Student: The target is a Roadblock/LAMTOR2 domain-containing protein from an Anaerolineaceae bacterium.

Target sequence: MEEQNTKSGSHELVQILVEMNQEGGFPISILTDSQGLAIASASSEGFNADKQSAVVAFIQKTAVQVSKQLGFSASEEISLLDADGKHLICRSFKSGGYDLILSVMIPDRSSPYRRVTSAAINKIINVWKNYWK

Starting minibinder: SEDEQEANFLLILGLYMLREMKETGDPEDREEVEDMISRLRASGNPLFIEVAEEIEKIYEKILAEQ

Here is the predicted structure of the unmutated complex.
């Protein structure tokens, strides 16, 4: 395999999201910073990454308000489960000392997500590590 | 857009590099920040140039404080 030194960091992140989506059955996933600015996204036809990014930003702002009101520490995971069994997961993690958020849509609540998303999070963290070496 | 996502990635990388430069005081860390700013300004991409301007602003503030 030929090595190239001009690979985009965001494209490496997109590849991680694509593989995660295929393994977990997720039609859309987004990686954002703590403000909801999208760093990478991977979506199937019929799903809107910009809309999901805006929703994640709103969810994170609300989680901050909840934490203030109820004395919670920083949120690690937010889960929205609707009446039809659709499941939106936002998982917070640190990479290089910065807070990032991985968000996935799960169309069937019975589908497991934790192992698959944890594996992707570990790969994401390594993207910045390799950049720094 | 793809360029916006790459610009966001680069901003986070630059902020991390700035923190390392401030914490270590190592000339090599400072030179890496300067190189990143130079490359982004030379890119011809307005979004990457904006990232370079943001990083340079913080870079100069750090140097002024030391």
């Amino acid at each position: 395999m030929e090595e190239q030194n001009t690979k985009s960091g965001s494209h490496e992140l997109v590849q991680i999201l694509v593989e995660m989506n295929q393994e977990g059955g997720f039609p859309i996933s987004i990686l954002t910073d703590s403000q909801g600015l999208a760093i990478a996204s991977a979506s199937s036809e019929g799903f809107n990454a910009d809309k999901q990014s805006a929703v994640v930003a709103f969810i994170q702002k609300t989680a901050v308000q909840v934490s203030k009101q109820l004395g919670f520490s920083a949120s690690e995971e937010i889960s929205l489960l609707d009446a039809d069994g659709k499941h939106l997961i936002c998982r917070s993690f640190k990479s290089g000392g910065y807070d990032l958020i991985l968000s996935v849509m799960i169309p069937d609540r019975s589908s497991p997500y934790r192992r698959v998303t944890s594996a992707a999070i570990n790969k994401i963290i390594n993207v910045w590590k390799n950049y720094w070496k | 857009s793809e360029d916006e996502q790459e610009a966001n990635f680069l901003l986070i990388l630059g902020l991390y590099m700035l923190r390392e430069m401030k914490e270590t005081g190592d000339p090599e860390d400072r030179e890496e920040v300067e190189d990143m700013i130079s490359r982004l300004r030379a890119s011809g991409n307005p979004l990457f140039i904006e990232v370079a301007e943001e990083i340079e602003k913080i870079y100069e503030k750090i140097l002024a404080e030391q």

Tutor: The structures and outcomes here all come from a model's predictions, not from an assay.

Student: Binder I12, in helix 1, rests against target I39 and W128. What does I12M do?

Tutor: It ranks worse, and the model cannot place the binder reliably. The longer, more flexible methionine may fit poorly beside target W128. The starting sequence remains the working design.

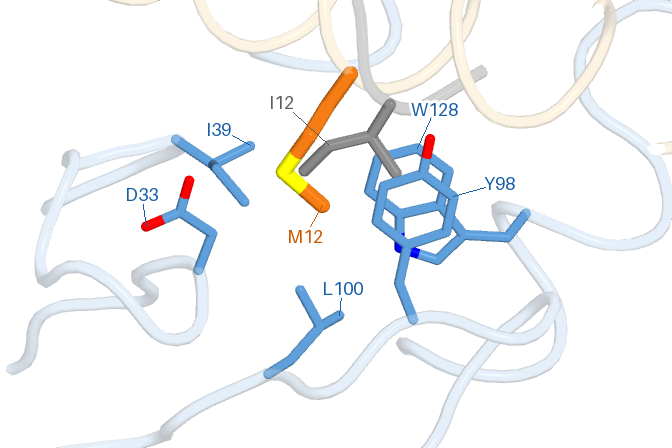
Binder I12M near target I39, Y98 and W128, with the old side chain gray, the new one orange and target residues blue. The close-ups each come from a single predicted structure, whose polar contacts are dashed; the text goes by what most predictions agree on, which may be fewer bonds.

Student: What about E2Q, L13V, L15V and Y16F? Binder E2 grazes target S10, and binder L13 meets target W128, Y131 and W132. Binder L15 and Y16 share target Y98, with Y16 also reaching G96 and W132.

Tutor: This variant is less likely to bind, by the model, and has no dependable pose. Valines are shorter than leucines and less suited to a helix, which may matter, but no substitution is isolated.

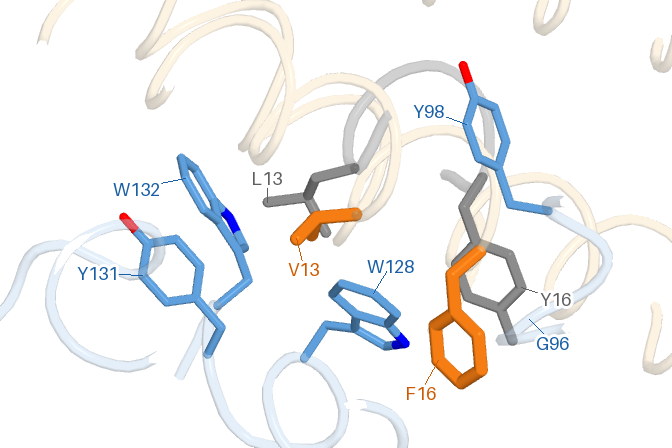
Binder Y16F and L13V beside target Y98, W128, Y131 and W132.

Student: And E2M alone, replacing the glutamate that grazes target S10?

Tutor: The ranking is about the same, so the working design stands. Methionine also just brushes target S10, suggesting that this position contributes little.

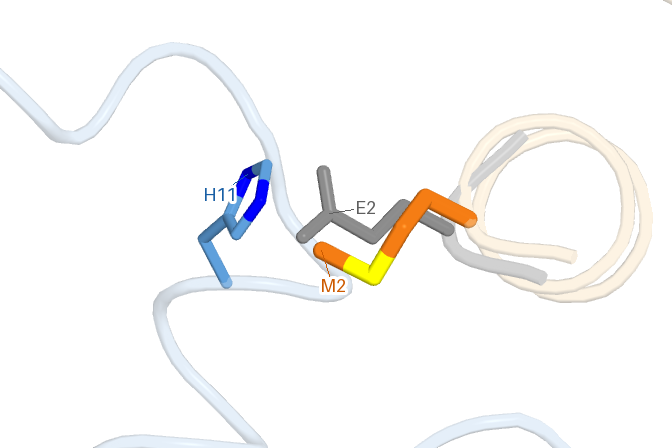
Binder E2M near target H11.

Student: Binder F9 sits among target G9, L13, I39, V127, W128 and Y131. How does F9L fare?

Tutor: The modelled interface deteriorates sharply, leaving no convincing placement. Leucine is still hydrophobic, but probably cannot fill this pocket or meet its aromatic walls as a phenyl ring does.

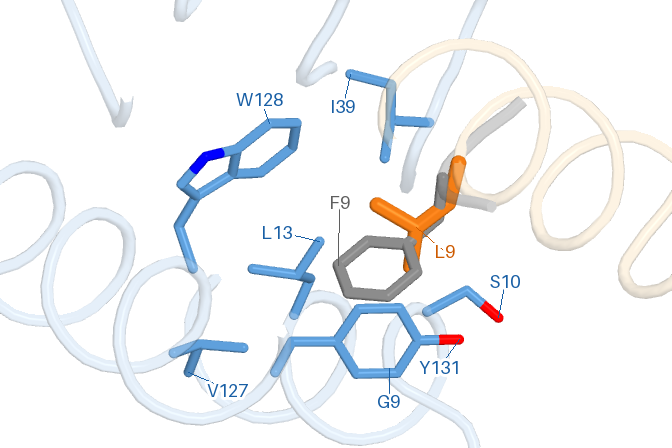
Binder F9L among target L13, I39, V127, W128 and Y131.

Student: Binder Q5 touches target I39 and A40 and hydrogen-bonds to S41, while binder N8 bonds to the target's A38 backbone. What happens with Q5Y and N8R?

Tutor: The pair ranks better and enters the working design. Both hydrogen bonds persist, while Y5 adds packing against target A38 and R8 against target L37. The larger side chains plausibly cover this nonpolar stretch more fully, though either could be responsible.

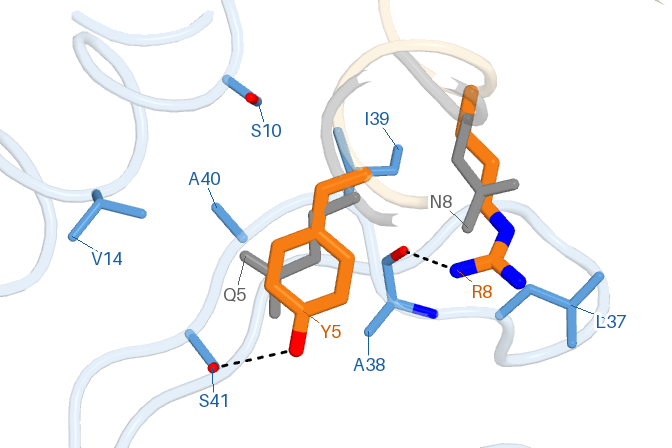
Binder Q5Y and N8R along target L37, A38, I39, A40 and S41.

Student: Binder Y5 now lies along target A38, I39 and A40 and bonds to S41. What does Y5H give?

Tutor: The modelled interface improves, and H5 is carried forward. Histidine keeps only target A38 and I39, so the S41 bond looks dispensable. Binder E6 gains a hydrogen bond to target S8; perhaps the smaller ring lets the helix settle more comfortably.

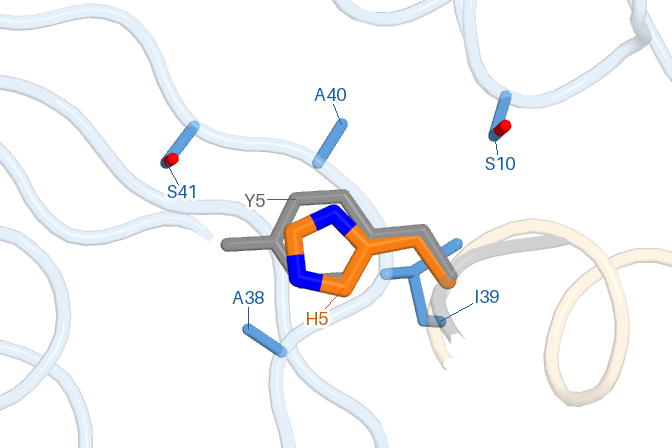
Binder Y5H beside target A38, I39, A40 and S41.

Student: Consider R8L, F9L, I12L and E32Q. Binder R8 contacts target L37, A38 and I39, binder F9 fills its pocket, and binder I12 and E32, the latter in helix 2, meet target W128 and W132 respectively.

Tutor: That combination ranks far worse, with no trustworthy pose. F9L is very costly alone and could account for this, so the others cannot be judged.

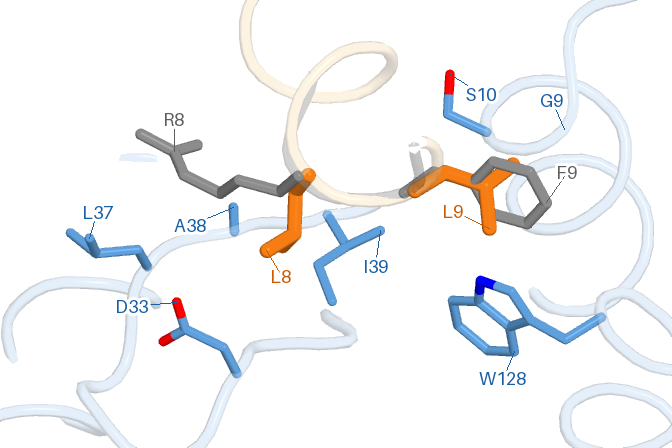
Binder F9L and R8L, laid onto the earlier pose, near target L37, A38, I39 and W128.

Student: How about E2L, F9M, Y16K and R19S? Binder E2 skims target S10, binder F9 occupies the pocket, and binder Y16 and R19 contact target G96, the arginine by a hydrogen bond.

Tutor: By the model, binding becomes far less likely, and the binder's position is uncertain. Losing the ring at binder position 9 is a reasonable suspect, though three other substitutions accompany it.

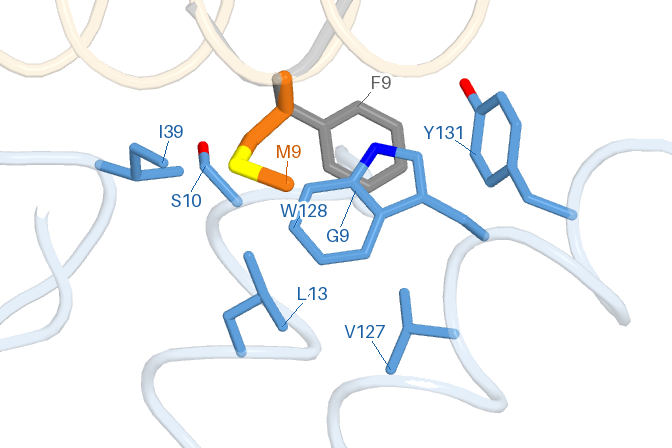
Binder F9M, laid onto the earlier pose, among target L13, V127, W128 and Y131.

Student: Binder E6 hydrogen-bonds to target S8 and S10 and the backbone of G9 and S10. Binder L15 leans on target Y98 and bonds to it through its own backbone. What follows from E6K and L15I?

Tutor: The modelled interface deteriorates greatly. The pose shifts, with K6 touching target S10 and Y131 and forming a salt bridge to target E12. I15 has no stable contact, and binder H5 leaves target A38 and I39. The salt bridge apparently cannot make up for what the two substitutions disrupt.

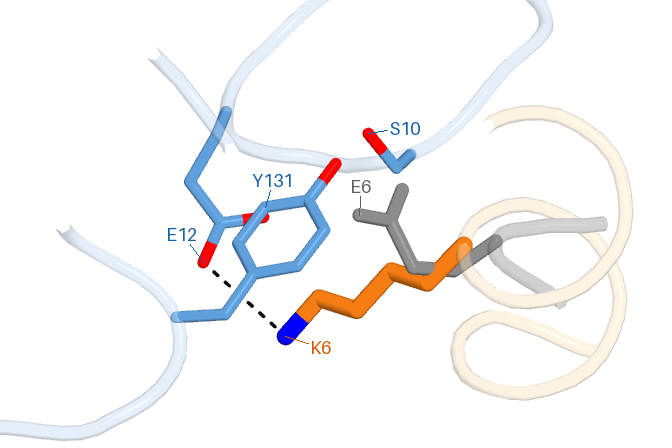
Binder E6K near target S10, E12 and Y131, with the old binder laid onto the new pose.

Student: What of H5V, R8V, L15F and R19I? Binder H5 and R8 cover target L37 to I39, while binder L15 and R19 meet target Y98 and G96 respectively.

Tutor: This variant ranks far worse, and no clear pose emerges. Three beta-branched residues may weaken the helix while giving up contacts, but the individual effects are unresolved.

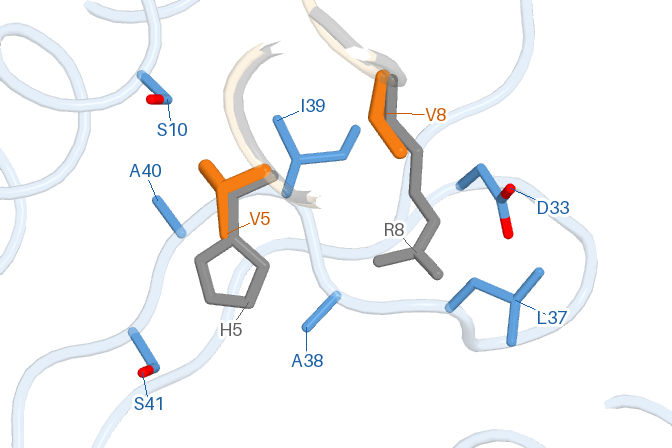
Binder H5V and R8V, laid onto the earlier pose, beside target L37, A38 and I39.

Student: And I12M with L15E, where the old residues touch target W128 and Y98 respectively?

Tutor: It is much less likely to bind, by the model, and lacks a reliable placement. I12M is already unfavorable in the starting design, and a charge against the target's Y98 ring may add to the cost.

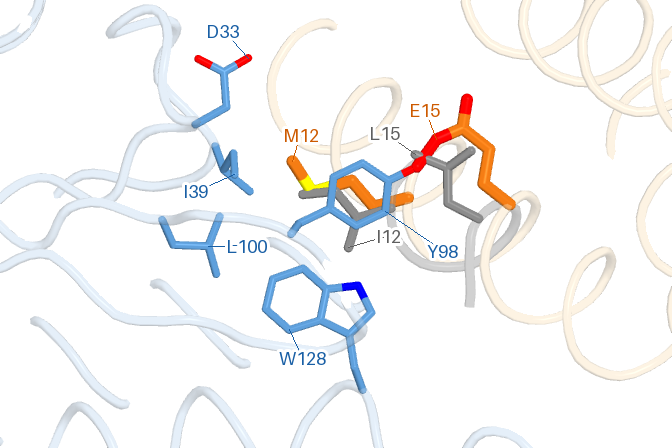
Binder I12M and L15E near target I39, Y98, L100 and W128.

Student: In the working design, binder Y16 rests only on target G96. What does Y16I do?

Tutor: It ranks better and is kept. Isoleucine touches target G96, Y98 and W128, although binder L13 loses target W132. A compact hydrophobic side chain seems to fit between those aromatics better than tyrosine.

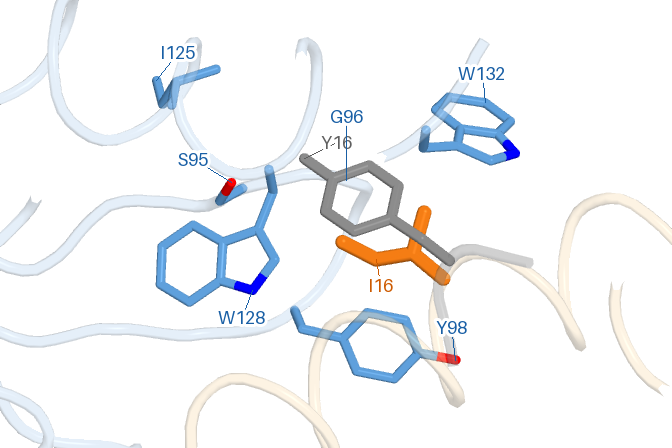
Binder Y16I among target G96, Y98, W128 and W132.

Student: Binder I12 and L13 both contact target W128, and the leucine also meets target Y131. What about I12G with L13R?

Tutor: The modelled interface holds about level, and neither is adopted here. G12 only skims target Y98 and W128, but R13 lies against target W128, Y131 and W132 and hydrogen-bonds to the backbone of the first two. Bulk at binder position 12 appears dispensable, at least alongside this arginine.

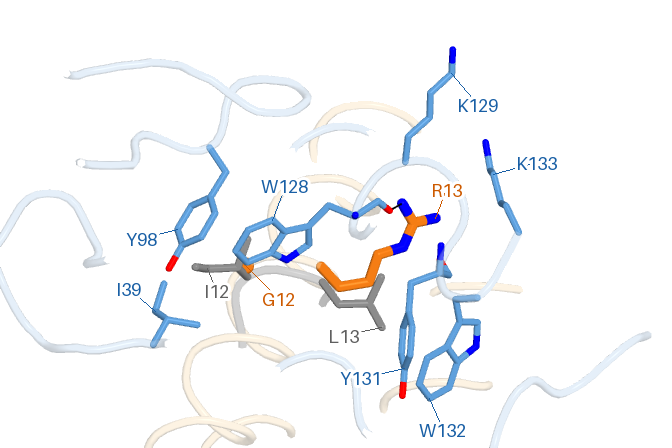
Binder L13R and I12G near target Y98, W128, Y131 and W132.

Student: Take H5G, E6F, I12Q and I16T. Binder H5 touches target A38 and I39, binder E6 bonds to target S8 through S10, and binder I12 and I16 share target W128.

Tutor: The ranking is far worse, without a credible pose. Phenylalanine cannot reproduce the glutamate's hydrogen bonds, glycine removes a packing side chain, and two hydrophobic positions turn polar. Any of these could contribute.

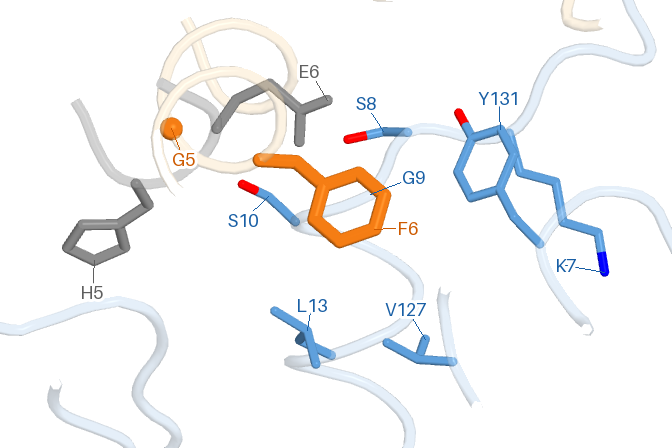
Binder E6F and H5G near target S8, G9, S10 and Y131.

Student: How do E6D and I12V compare, shortening the residues that meet target S8 through S10 and W128?

Tutor: Binding is less likely, by the model. V12 still touches target W128, but D6 bonds only to target S10. That points to aspartate being too short for the full hydrogen-bond network, although valine may share the blame.

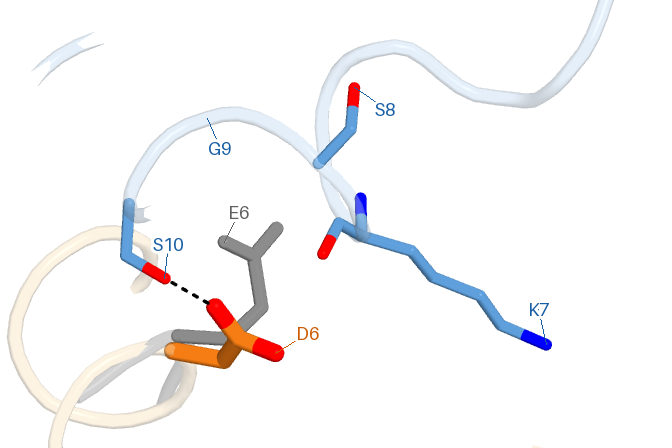
Binder E6D beside target K7, S8, G9 and S10.

Student: What about E2I, F9L, I16M and M17F? Binder E2 brushes target S10 and H11, and binder F9 sits in its pocket. Binder I16 meets target G96, Y98 and W128, and binder M17 meets target W132.

Tutor: The modelled interface deteriorates severely, and the binder has no settled position. F9L again offers a sufficient explanation, leaving little to infer about its companions.

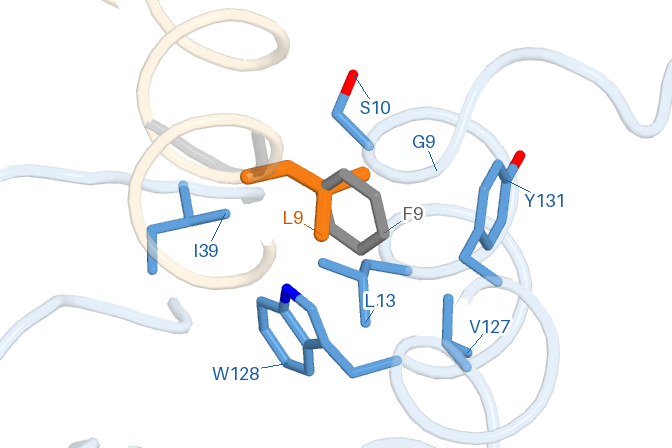
Binder F9L, laid onto the earlier pose, among target L13, V127, W128 and Y131.

Student: What does L13R do alone, replacing the leucine against target W128 and Y131?

Tutor: It ranks about the same, so the working design keeps leucine. Arginine preserves both contacts and bonds to the target's W128 backbone. Its long aliphatic stem probably stands in for leucine, while the bond may only repay the cost of shedding water.

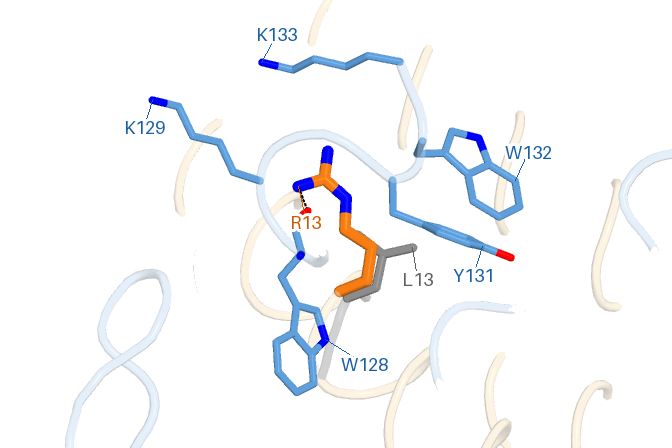
Binder L13R beside target W128, K129, Y131 and W132.

Student: Suppose L13R comes with R19N, E32K and K61E. Binder L13 touches target W128 and Y131, binder R19 grazes target G96 to Y98, and binder E32 meets target K133. Binder K61, in helix 3, has no lasting contact.

Tutor: This variant is more likely to bind, by the model, and becomes the working design. R13 bonds to the backbone of target W128 and Y131, and N19 bonds to target Y98. K32 skims target W132, while E61 still has no stable partner. Binder L10 gains target Y131, and binder D35 and R39 reach target W132. Since L13R alone is neutral, the gain presumably needs at least one of the others.

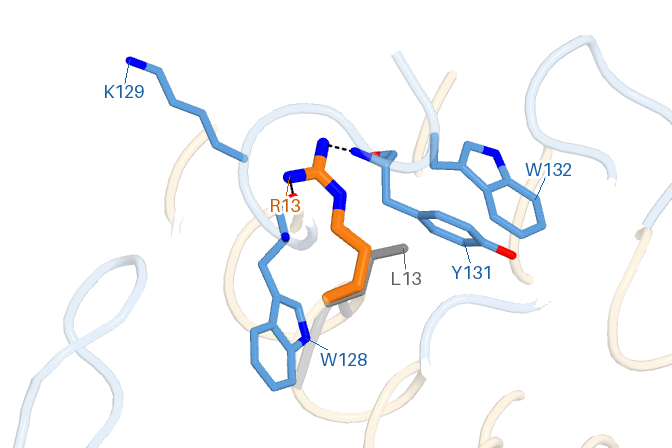
Binder L13R near target W128, Y131 and W132.

Student: Binder L11 has no consistent target contact, and binder M36, in helix 2, rests on target W132. What happens with L11R and M36V?

Tutor: The modelled interface improves, and both are kept. R11 makes no stable contact, and V36 stays on target W132. That tryptophan gains binder L10 and R13 while losing binder D35 and R39. The smaller valine may let it nestle toward helix 1, but the contacts don't establish which substitution helps.

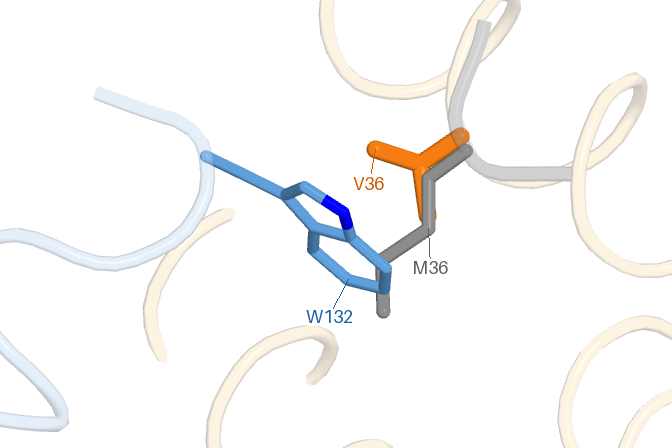
Binder M36V beside target W132.

Student: Which design is best overall?

Tutor: The one carrying Q5H, N8R, L11R, L13R, Y16I, R19N, E32K, M36V and K61E. It ranks far better than the start, and its predicted interface is confident.

Final design: SEDEHEARFLRIRGLIMLNEMKETGDPEDREKVEDVISRLRASGNPLFIEVAEEIEKIYEEILAEQ

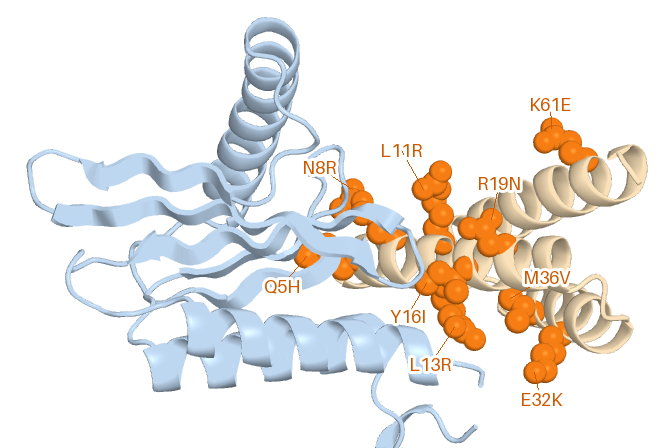
The whole final complex, with the target pale blue, the binder pale orange and side chains that differ from the start as orange spheres.

Student: So what does this target want from a binder?

Tutor: The predictions favor an interface carried by helix 1, with phenylalanine at binder position 9 in the pocket lined by target L13, V127, W128 and Y131. They also favor glutamate at binder position 6, long enough to hydrogen-bond across target S8 to S10, though that evidence comes from combined substitutions.

Around these, binder H5 and R8 cover target L37 to I39, with histidine preferred over tyrosine. A compact hydrophobe such as isoleucine suits binder position 16, between target Y98 and W128. Binder position 13 accepts leucine or arginine against target W128 and Y131. In the best design, binder L15 and N19 offer target Y98 packing and a hydrogen bond, while nonpolar binder L10, M17, V36 and L40 surround target W132.

The predictions argue most directly against leucine at binder position 9 and methionine at 12. Variants that replace binder E6 or L15 also rank worse, always alongside other substitutions, so keeping both is the cautious choice.